Client: What is the target, and where is its site?

Consultant: It is a Fringe-like glycosyltransferase domain-containing protein from Pancrustacea, possibly just one domain of it. The site combines a strand with nearby helices and loops, offering both hydrophobic and acidic side chains. Every structure and binding effect here is computed rather than measured.

Client: The target sequence is: MMKRYKFDWLVIADDDTIFSVARLLRLLSCYNPKDSIAIGERYGFRMWDTYHGYQYLTGGAGIVLSAPLVHEIIKPSVCDCPSATTPDDMYLFGLCLFRLGVKPVHSTMFHQARPSDYASAYLALQEPISFHKFWMIDPEVVYDEWFAEADSTLPKLPQHIEL

The starting binder, an 88-residue minibinder, is: MSRSRILIFIPVEDGDLEIEVIAVGDDGSEEPVARITLKDGDLVIVLTVDGVRVTVRLSPGDSVNIARKISLAILHAQRLRRRRRRRR

Predicted complex (target, then binder):
């Protein structure tokens, strides 16, 4: 039987990023995957000095792209790197998105760093989707603390049976 | 020390659940690391390390933990990928 490789969303991350799948899927249900959408933790480059900066999504937090946007990005000559010294994240998920007229969507639930690098009050006000960079901490402990309960409520569980 | 990127493909809404995790090296090489499917109500997780596949099949009674199993499978695949890179 032929395997289908069609997708609605692509998530790009570093090899040490962890996610709550349930929270990720819940977030994605709020967006139309047929629109050109990029979601992640948005950073600014030089937004505070006299040289004009730009916004980009950081790859370590995980970057979510809709399939239409992926197809635009991979077209020849659309997102060619302008120089060897331009960081790929800043170009692809900053300057190239700007060229395509796509404003990156910031989500406070994606995190470039580990939980201890954020104020505890800041994290307590959200339902985190991702963490990254597990220097001096076990990512399985982080998963159990921050993601395990949310993931036990997988969207395919029969919530409407209770209705 | 350079890091691989992980690509996670989330399927169209009407298809069978199939998440494929692919490691992409600095040279653009692609290596499938994990595939997660829902087949006949069972969650099937396949991890691939150095051509060796490890398959875990979870019954429908485990469905309440499916999202946890998917997230941990992705994490474990990433950890196995990093160990392979250290050995090289």
């Amino acid at each position: 039987m032929m395997k289908r490789y069609k997708f609605d969303w692509l998530v790009i991350a570093d090899d040490d990023t962890i996610f709550s799948v349930a929270r990720l899927l819940r977030l994605l249900s709020c967006y139309n995957p047929k629109d050109s959408i990029a979601i992640g933790e948005r950073y600014g480059f030089r937004m505070w000095d006299t040289y004009h900066g730009y916004q980009y999504l950081t790859g370590g937090a995980g970057i979510v792209l809709s399939a239409p946007l992926v197809h635009e990005i991979i077209k020849p000559s659309v997102c060619d790197c302008p120089s060897a010294t331009t960081p790929d994240d800043m170009y692809l998920f900053g300057l190239c998105l700007f060229r395509l007229g796509v404003k990156p969507v910031h989500s406070t639930m994606f995190h470039q760093a580990r939980p201890s690098d954020y104020a505890s009050a800041y994290l307590a006000l959200q339902e985190p989707i991702s963490f990254h960079k597990f220097w001096m901490i076990d990512p399985e402990v982080v998963y159990d603390e921050w993601f395990a309960e949310a993931d036990s409520t997988l969207p395919k569980l029969p919530q409407h049976i209770e209705l | 020390m350079s890091r691989s990127r992980i690509l996670i493909f989330i399927p169209v809404e009407d298809g069978d659940l199939e998440i494929e995790v692919i490691a992409v090296g600095d040279d653009g090489s692609e290596e499938p690391v994990a595939r997660i499917t829902l087949k006949d109500g069972d969650l099937v997780i396949v991890l691939t390390v150095d051509g060796v596949r490890v398959t875990v099949r979870l019954s429908p009674g485990d469905s309440v933990n499916i999202a946890r199993k998917i997230s941990l499978a992705i994490l474990h695949a990433q950890r196995l990928r990093r160990r392979r890179r250290r050995r090289r």

What happens on changing the binder's phenylalanine 9 to aspartate?

Consultant: The starting design has no reliable pose, so Phe9, in its first strand, has no assignable partners. The mutant is disfavored by the calculation. Its placement is also uncertain, so contacts offer no explanation.

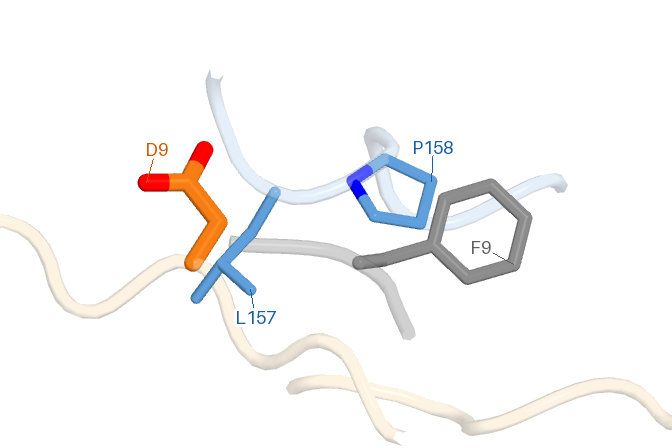
Phenylalanine 9 to aspartate near target Leu157 and Pro158, with the old binder overlaid on the new pose, the old side chain gray, the new one orange and target residues blue. The close-ups each come from a single predicted structure, whose polar contacts are dashed; the text goes by what most predictions agree on, which may be fewer bonds.

Client: How about isoleucine 6 to histidine, isoleucine 10 to valine and glutamate 13 to arginine?

Consultant: All lie in that same strand, without known contacts. The combination is computed to be unfavorable. Again no dependable pose emerges, and no single mutation can be blamed.

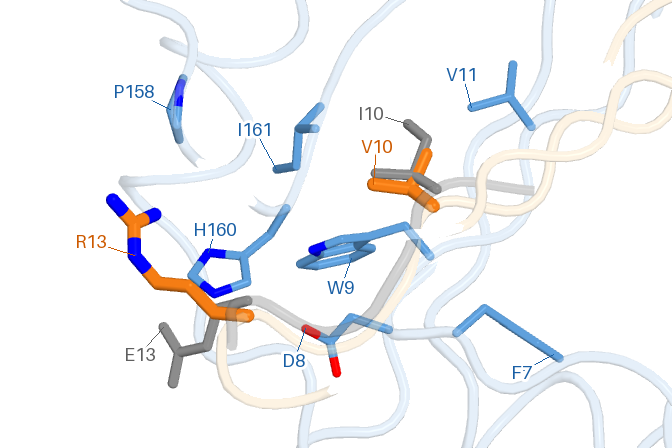
Isoleucine 10 to valine and glutamate 13 to arginine, with target Phe7, Asp8, Trp9 and Val11.

Client: And leucine 7 to phenylalanine, arginine 35 to glutamate and serine 71 to asparagine?

Consultant: These sit in the first strand, third strand and helix, respectively, with partners unknown. The score is essentially unchanged and the pose unresolved, so the starting design stays.

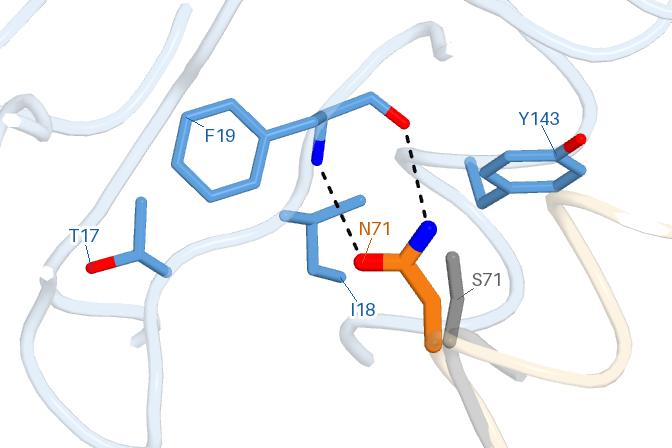
Serine 71 to asparagine near target Thr17, Ile18, Phe19 and Tyr143, with the old binder overlaid on the new pose.

Client: What about phenylalanine 9 to proline, glutamate 20 to serine and glutamine 78 to glutamate?

Consultant: They span the first two strands and the helix, none with established contacts. This mutant is inferior by the score and still lacks a trustworthy pose. Proline generally disrupts strands, but its role here is only a guess.

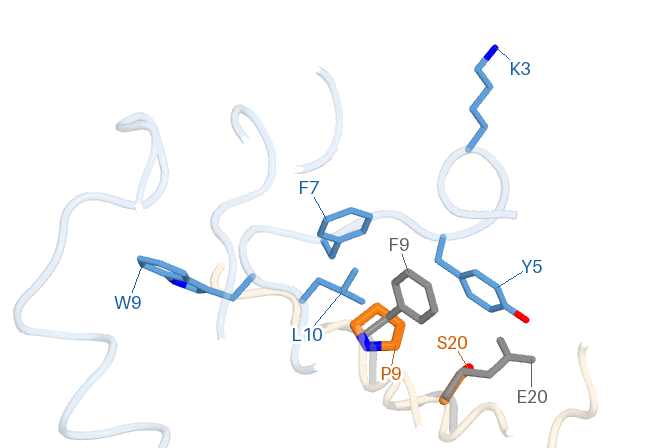
Phenylalanine 9 to proline and glutamate 20 to serine, with target Tyr5, Phe7, Trp9 and Leu10.

Client: Next is isoleucine 36 to valine, serine 63 to aspartate and alanine 67 to proline.

Consultant: These occupy the third strand, a loop and the beginning of the helix, again without assignable partners. The mutant is favored by the calculation and becomes the best design so far, carrying all three forward. A pose now emerges, with Pro67 against target Ala22, Asp151, Thr153 and Leu154, while Val36 and Asp63 make no lasting contact. Proline may steady the helix start while supplying a nonpolar surface, though its contribution is not isolated.

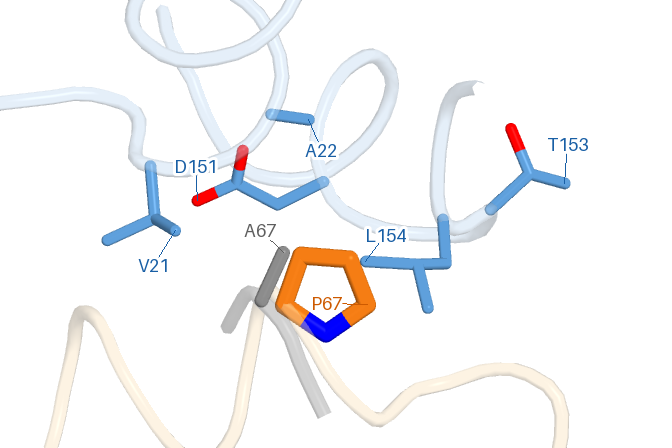
Alanine 67 to proline, with target Val21, Ala22, Asp151, Thr153 and Leu154.

Client: From there, what of leucine 7 to tryptophan, isoleucine 22 to histidine and isoleucine 70 to valine?

Consultant: Leu7 nestles against target Met1, Leu10 and Ile12. Ile22, in the second strand, meets target Tyr5, and Ile70, in the helix, meets target Val21. The mutant is predicted to bind far more weakly, and the pose is no longer reliable. Tryptophan may be too bulky, or histidine too polar, for these hydrophobic contacts.

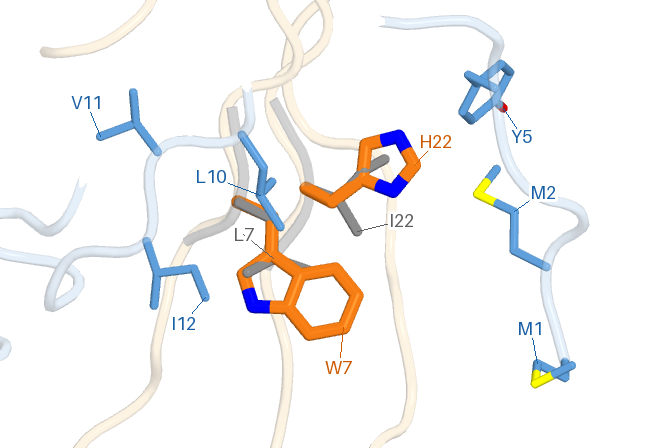
Leucine 7 to tryptophan and isoleucine 22 to histidine, with target Met1, Tyr5, Leu10 and Ile12.

Client: And isoleucine 74 to methionine alone?

Consultant: Ile74 is in the helix and has no consistent target partner. The change is computed to be unfavorable. Met74 only grazes target Val21, while binder Leu17 loses target Leu25 and binder Pro67 loses target Thr153 and Leu154. The longer side chain may shift how the binder sits.

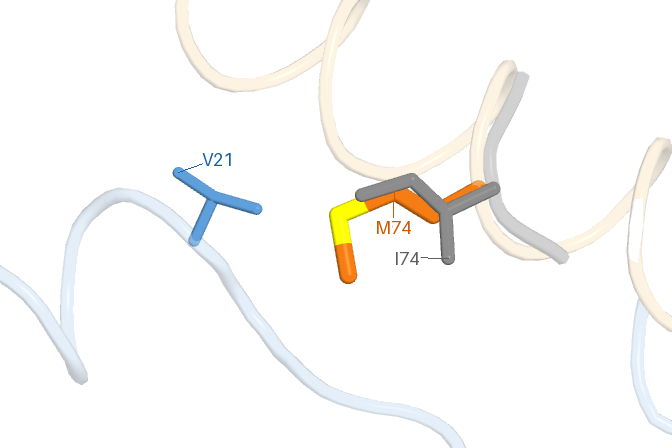
Isoleucine 74 to methionine, with target Val21.

Client: What about asparagine 65 to aspartate, arginine 82 to glutamine and arginine 85 to alanine?

Consultant: Asn65, in a loop, brushes target Asp151 and Ser152. In the helix, Arg82 rests on target Asp15 and Asp16, and Arg85 just reaches Asp15. The calculation shows little difference, so none is kept. Asp65 retains the light contacts, Ala85 has no steady partner, and Gln82 keeps both neighbors while hydrogen-bonding to the backbone of target Asp15. Positive charge seems dispensable here.

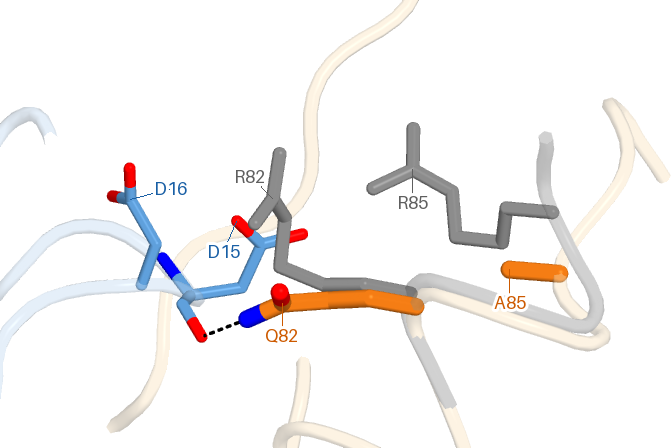
Arginine 82 to glutamine and arginine 85 to alanine, with target Asp15 and Asp16.

Client: How about serine 4 to alanine, isoleucine 8 to lysine and phenylalanine 9 to tyrosine?

Consultant: All belong to the first strand. Ser4 and Ile8 pair backbone to backbone with target Asp15 and Val11, respectively. Ile8 also lies against target Val11 and Phe19, and Phe9 against target Met2, Tyr5, Phe7 and Leu10. The mutant is strongly disfavored by the calculation, with no credible pose. Putting a charge and a hydroxyl into hydrophobic surroundings is a plausible cause.

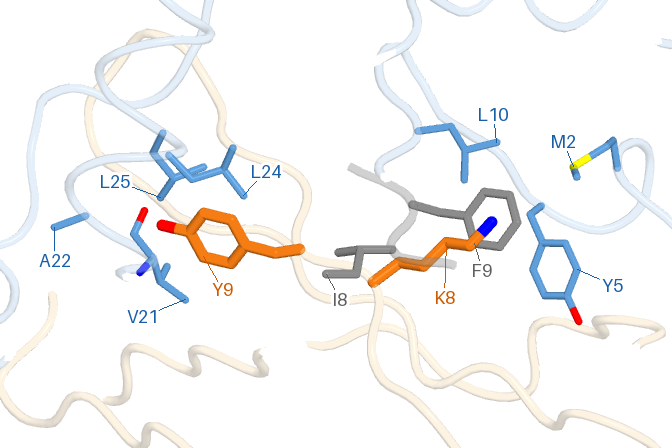
Phenylalanine 9 to tyrosine and isoleucine 8 to lysine, overlaid on the earlier design's pose, with target Met2, Tyr5, Leu10, Val21 and Leu25.

Client: And leucine 17 to glutamine, valine 64 to proline and arginine 82 to alanine?

Consultant: Leu17, in the second strand, contacts target Leu25 and Leu157. Val64, in a loop, skims target Asp151, Ser152 and Thr153, and Arg82 leans on target Asp15 and Asp16. This mutant is predicted to bind more weakly. Gln17 and Ala82 disengage, and Pro64 merely grazes target Leu154. Binder Leu75 gains target Glu140, but binder Val12 loses its backbone hydrogen bond to target Asp8. Lost packing at positions 17 and 82 may be responsible.

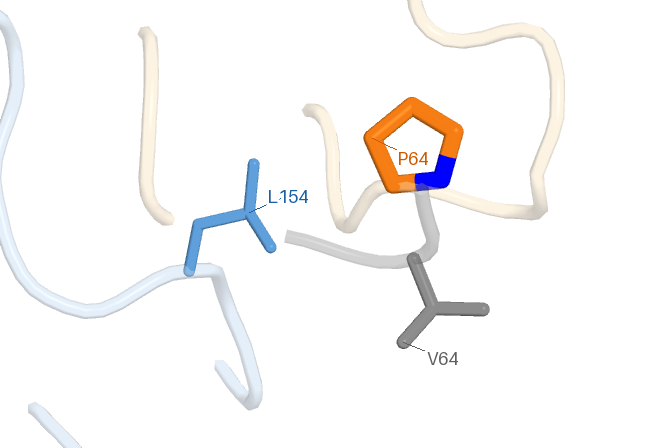
Valine 64 to proline near target Leu154, with the old binder overlaid on the new pose.

Client: What does glutamate 20 to valine do?

Consultant: Glu20 lies against target Tyr5. The mutant is inferior by the score. Val20 keeps that contact, but binder Glu13 loses its salt bridge to target Lys6, binder Leu17 leaves target Leu25, and binder Arg68 loses a backbone hydrogen bond with target Asp151. The cost appears indirect, and the local contact does not explain it.

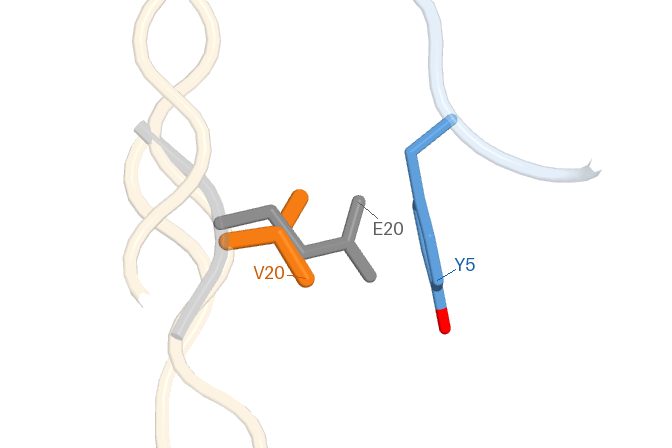
Glutamate 20 to valine, with target Tyr5.

Client: Next is serine 4 to tyrosine, proline 11 to lysine and isoleucine 70 to valine.

Consultant: Ser4 has its backbone bond to target Asp15. Pro11, in the same strand, lightly contacts target Lys6, Phe7 and Asp8, and Ile70 rests on target Val21. The mutant is predicted to bind more tightly, and all three mutations enter the best design so far. Tyr4 keeps the backbone bond and adds packing on Asp15, while Val70 still meets Val21. Lys11 lies along target Lys6 and Phe7 and forms a salt bridge with Asp8, although binder Glu13 loses its bridge to Lys6. The added packing and new charge pair may both help. Valine 70 also appears in an earlier, much poorer mutant, which suggests the other mutations cause that drop.

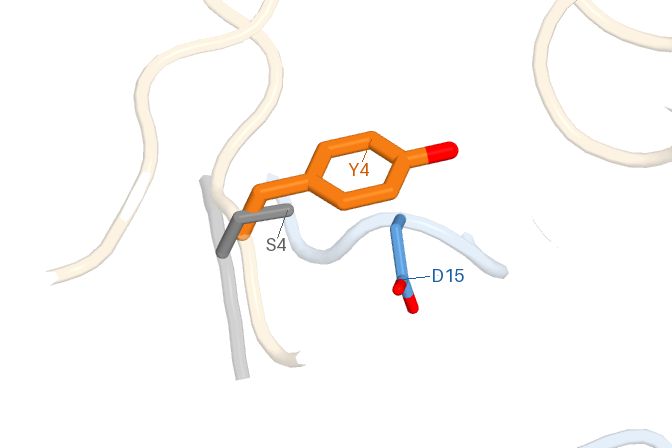
Serine 4 to tyrosine, with target Asp15.

Client: What about phenylalanine 9 to methionine, proline 67 to glutamine and arginine 79 to glutamate?

Consultant: Phe9 fills its hydrophobic patch, Pro67 sits by target Val21, Ala22, Asp151, Thr153 and Leu154, and Arg79, in the helix, forms salt bridges with target Asp138 and Glu140. The calculation is about neutral, so nothing carries over. Met9 retains target Tyr5 and Phe7, Glu79 loses the bridges, and Gln67 hydrogen-bonds to the backbone of target Pro155 and Lys156. Gains may offset losses.

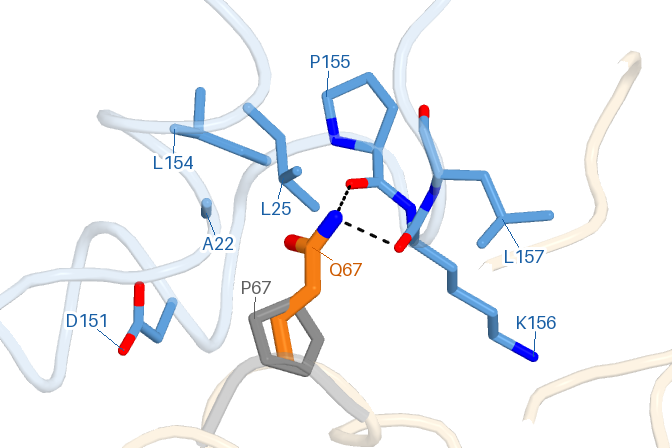
Proline 67 to glutamine, with target Ala22, Asp151, Pro155 and Lys156.

Client: And glutamate 20 to arginine?

Consultant: Glu20 still rests on target Tyr5. The score hardly moves, and the mutation is not kept. Arg20 makes the same contact. Since valine fares worse, a long polar side chain may matter more than the sign of its charge.

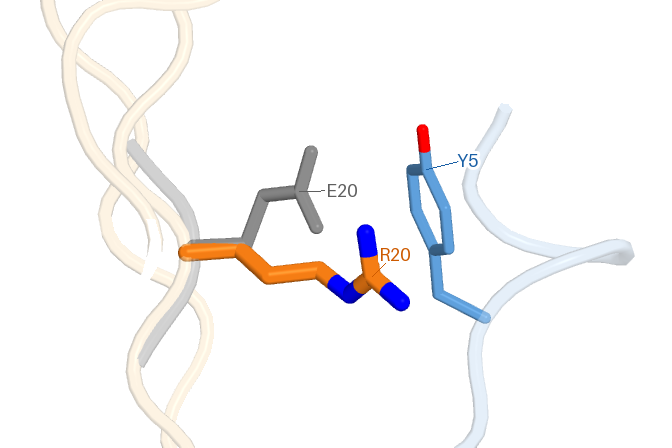
Glutamate 20 to arginine, with target Tyr5.

Client: How about leucine 17 to asparagine, leucine 38 to methionine and arginine 79 to tyrosine?

Consultant: Leu17 touches target Leu25, Leu38 in the third strand brushes target Leu154 and Leu157, and Arg79 bridges to target Asp138 and Glu140. The set is computed to be unfavorable. Asn17 meets target Leu157 instead, while Met38 and Tyr79 have no stable partners. Both polar replacements of Leu17 occur in poorer mutants, hinting at a hydrophobic preference, though neither is tested alone.

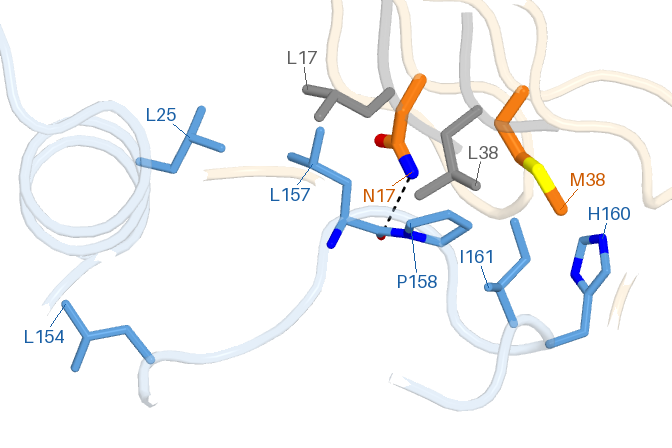
Leucine 17 to asparagine and leucine 38 to methionine, with target Leu25, Leu154 and Leu157.

Client: What happens with isoleucine 6 to glutamate?

Consultant: Ile6 pairs through its backbone with target Ala13. The mutant is superior by the score and becomes the best design so far. Glu6 preserves the pairing and adds contact with target Asp14 and Asp15. Binder Leu7 gains target Met2 and binder Leu75 gains target Tyr143, while binder Pro67 loses target Thr153 and Leu154. Charge does not explain an acid succeeding beside acids, so a small repositioning may be the benefit.

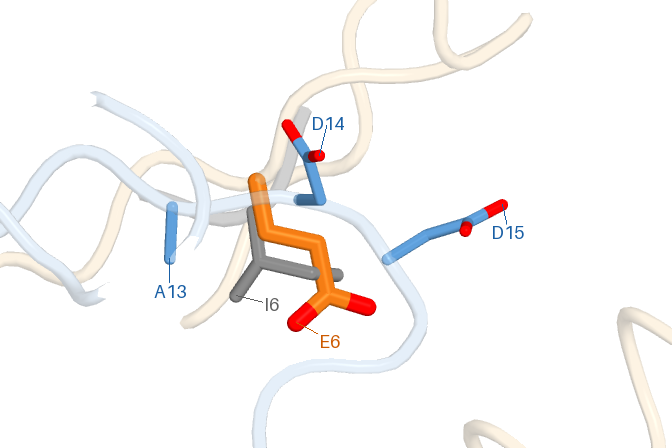
Isoleucine 6 to glutamate, with target Ala13, Asp14 and Asp15.

Client: And glutamate 30 to glutamine?

Consultant: Glu30, in the third strand, lies against target Met1. Predicted binding is about the same, so glutamate stays. Gln30 keeps the contact, suggesting that the charge matters little.

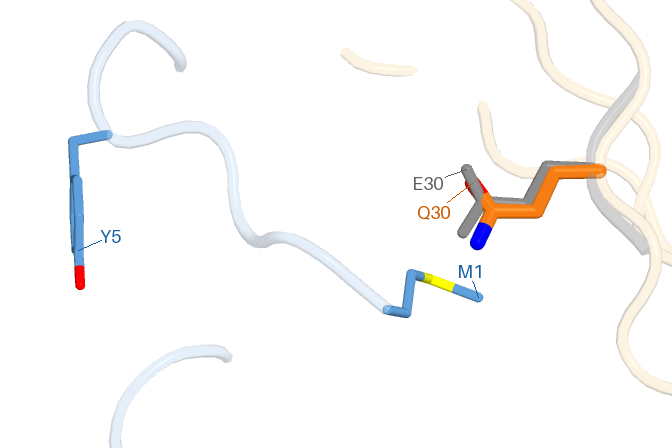
Glutamate 30 to glutamine, with target Met1 and Tyr5.

Client: What about leucine 7 to methionine, glycine 25 to glutamate and glutamate 30 to glutamine?

Consultant: Leu7 contacts target Met2, Leu10 and Ile12, Gly25 in the second strand has no regular partner, and Glu30 meets target Met1. The calculation finds no clear change, and none is adopted. Met7 keeps only target Leu10, Glu25 stays unengaged, and Gln30 retains Met1. A new salt bridge from binder Arg3 to target Asp89 may compensate for the reduced packing.

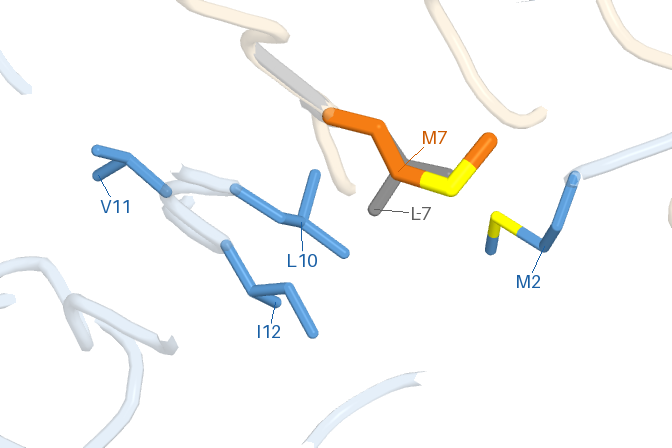
Leucine 7 to methionine, with target Met2, Leu10, Val11 and Ile12.

Client: Which design is best overall?

Consultant: The one combining Tyr4, Glu6, Lys11, Val36, Asp63, Pro67 and Val70. It is far superior to the start by the score, and its predicted interface is confident. Its sequence is: MSRYRELIFIKVEDGDLEIEVIAVGDDGSEEPVARVTLKDGDLVIVLTVDGVRVTVRLSPGDDVNIPRKVSLAILHAQRLRRRRRRRR

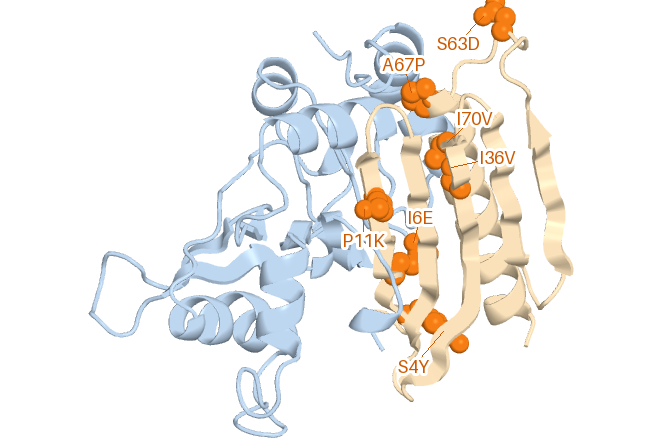
The final complex, with the target pale blue, the binder pale orange and side chains that differ from the start as orange spheres.

Client: So what does this target want from a binder?

Consultant: The predictions favor a strand paired with the target's own, through the backbone of binder positions 4, 6, 8, 10 and 12. Its middle suits hydrophobic side chains: Leu7, Ile8, Phe9 and Ile10. Its ends suit polar ones, with Arg5 bridging to target Asp14 and Asp89, Lys11 bridging to target Asp8, and Tyr4 and Glu6 lying against target Asp15. Nearby, binder Leu17 covers target Leu25 and Leu157.

The binder's helix supplies the other face. Pro67, Val70 and Ser71 gather around target Val21, and Leu72 and Leu75 meet target Tyr143. Arg79, Arg82 and Arg85 reach acidic target residues, although their charges appear replaceable.

The predictions disfavor valine at binder position 20 and methionine at 74. With less certainty, since these come in combinations, they also argue against tryptophan at 7, histidine at 22, and added polarity at 8, 9 or 17.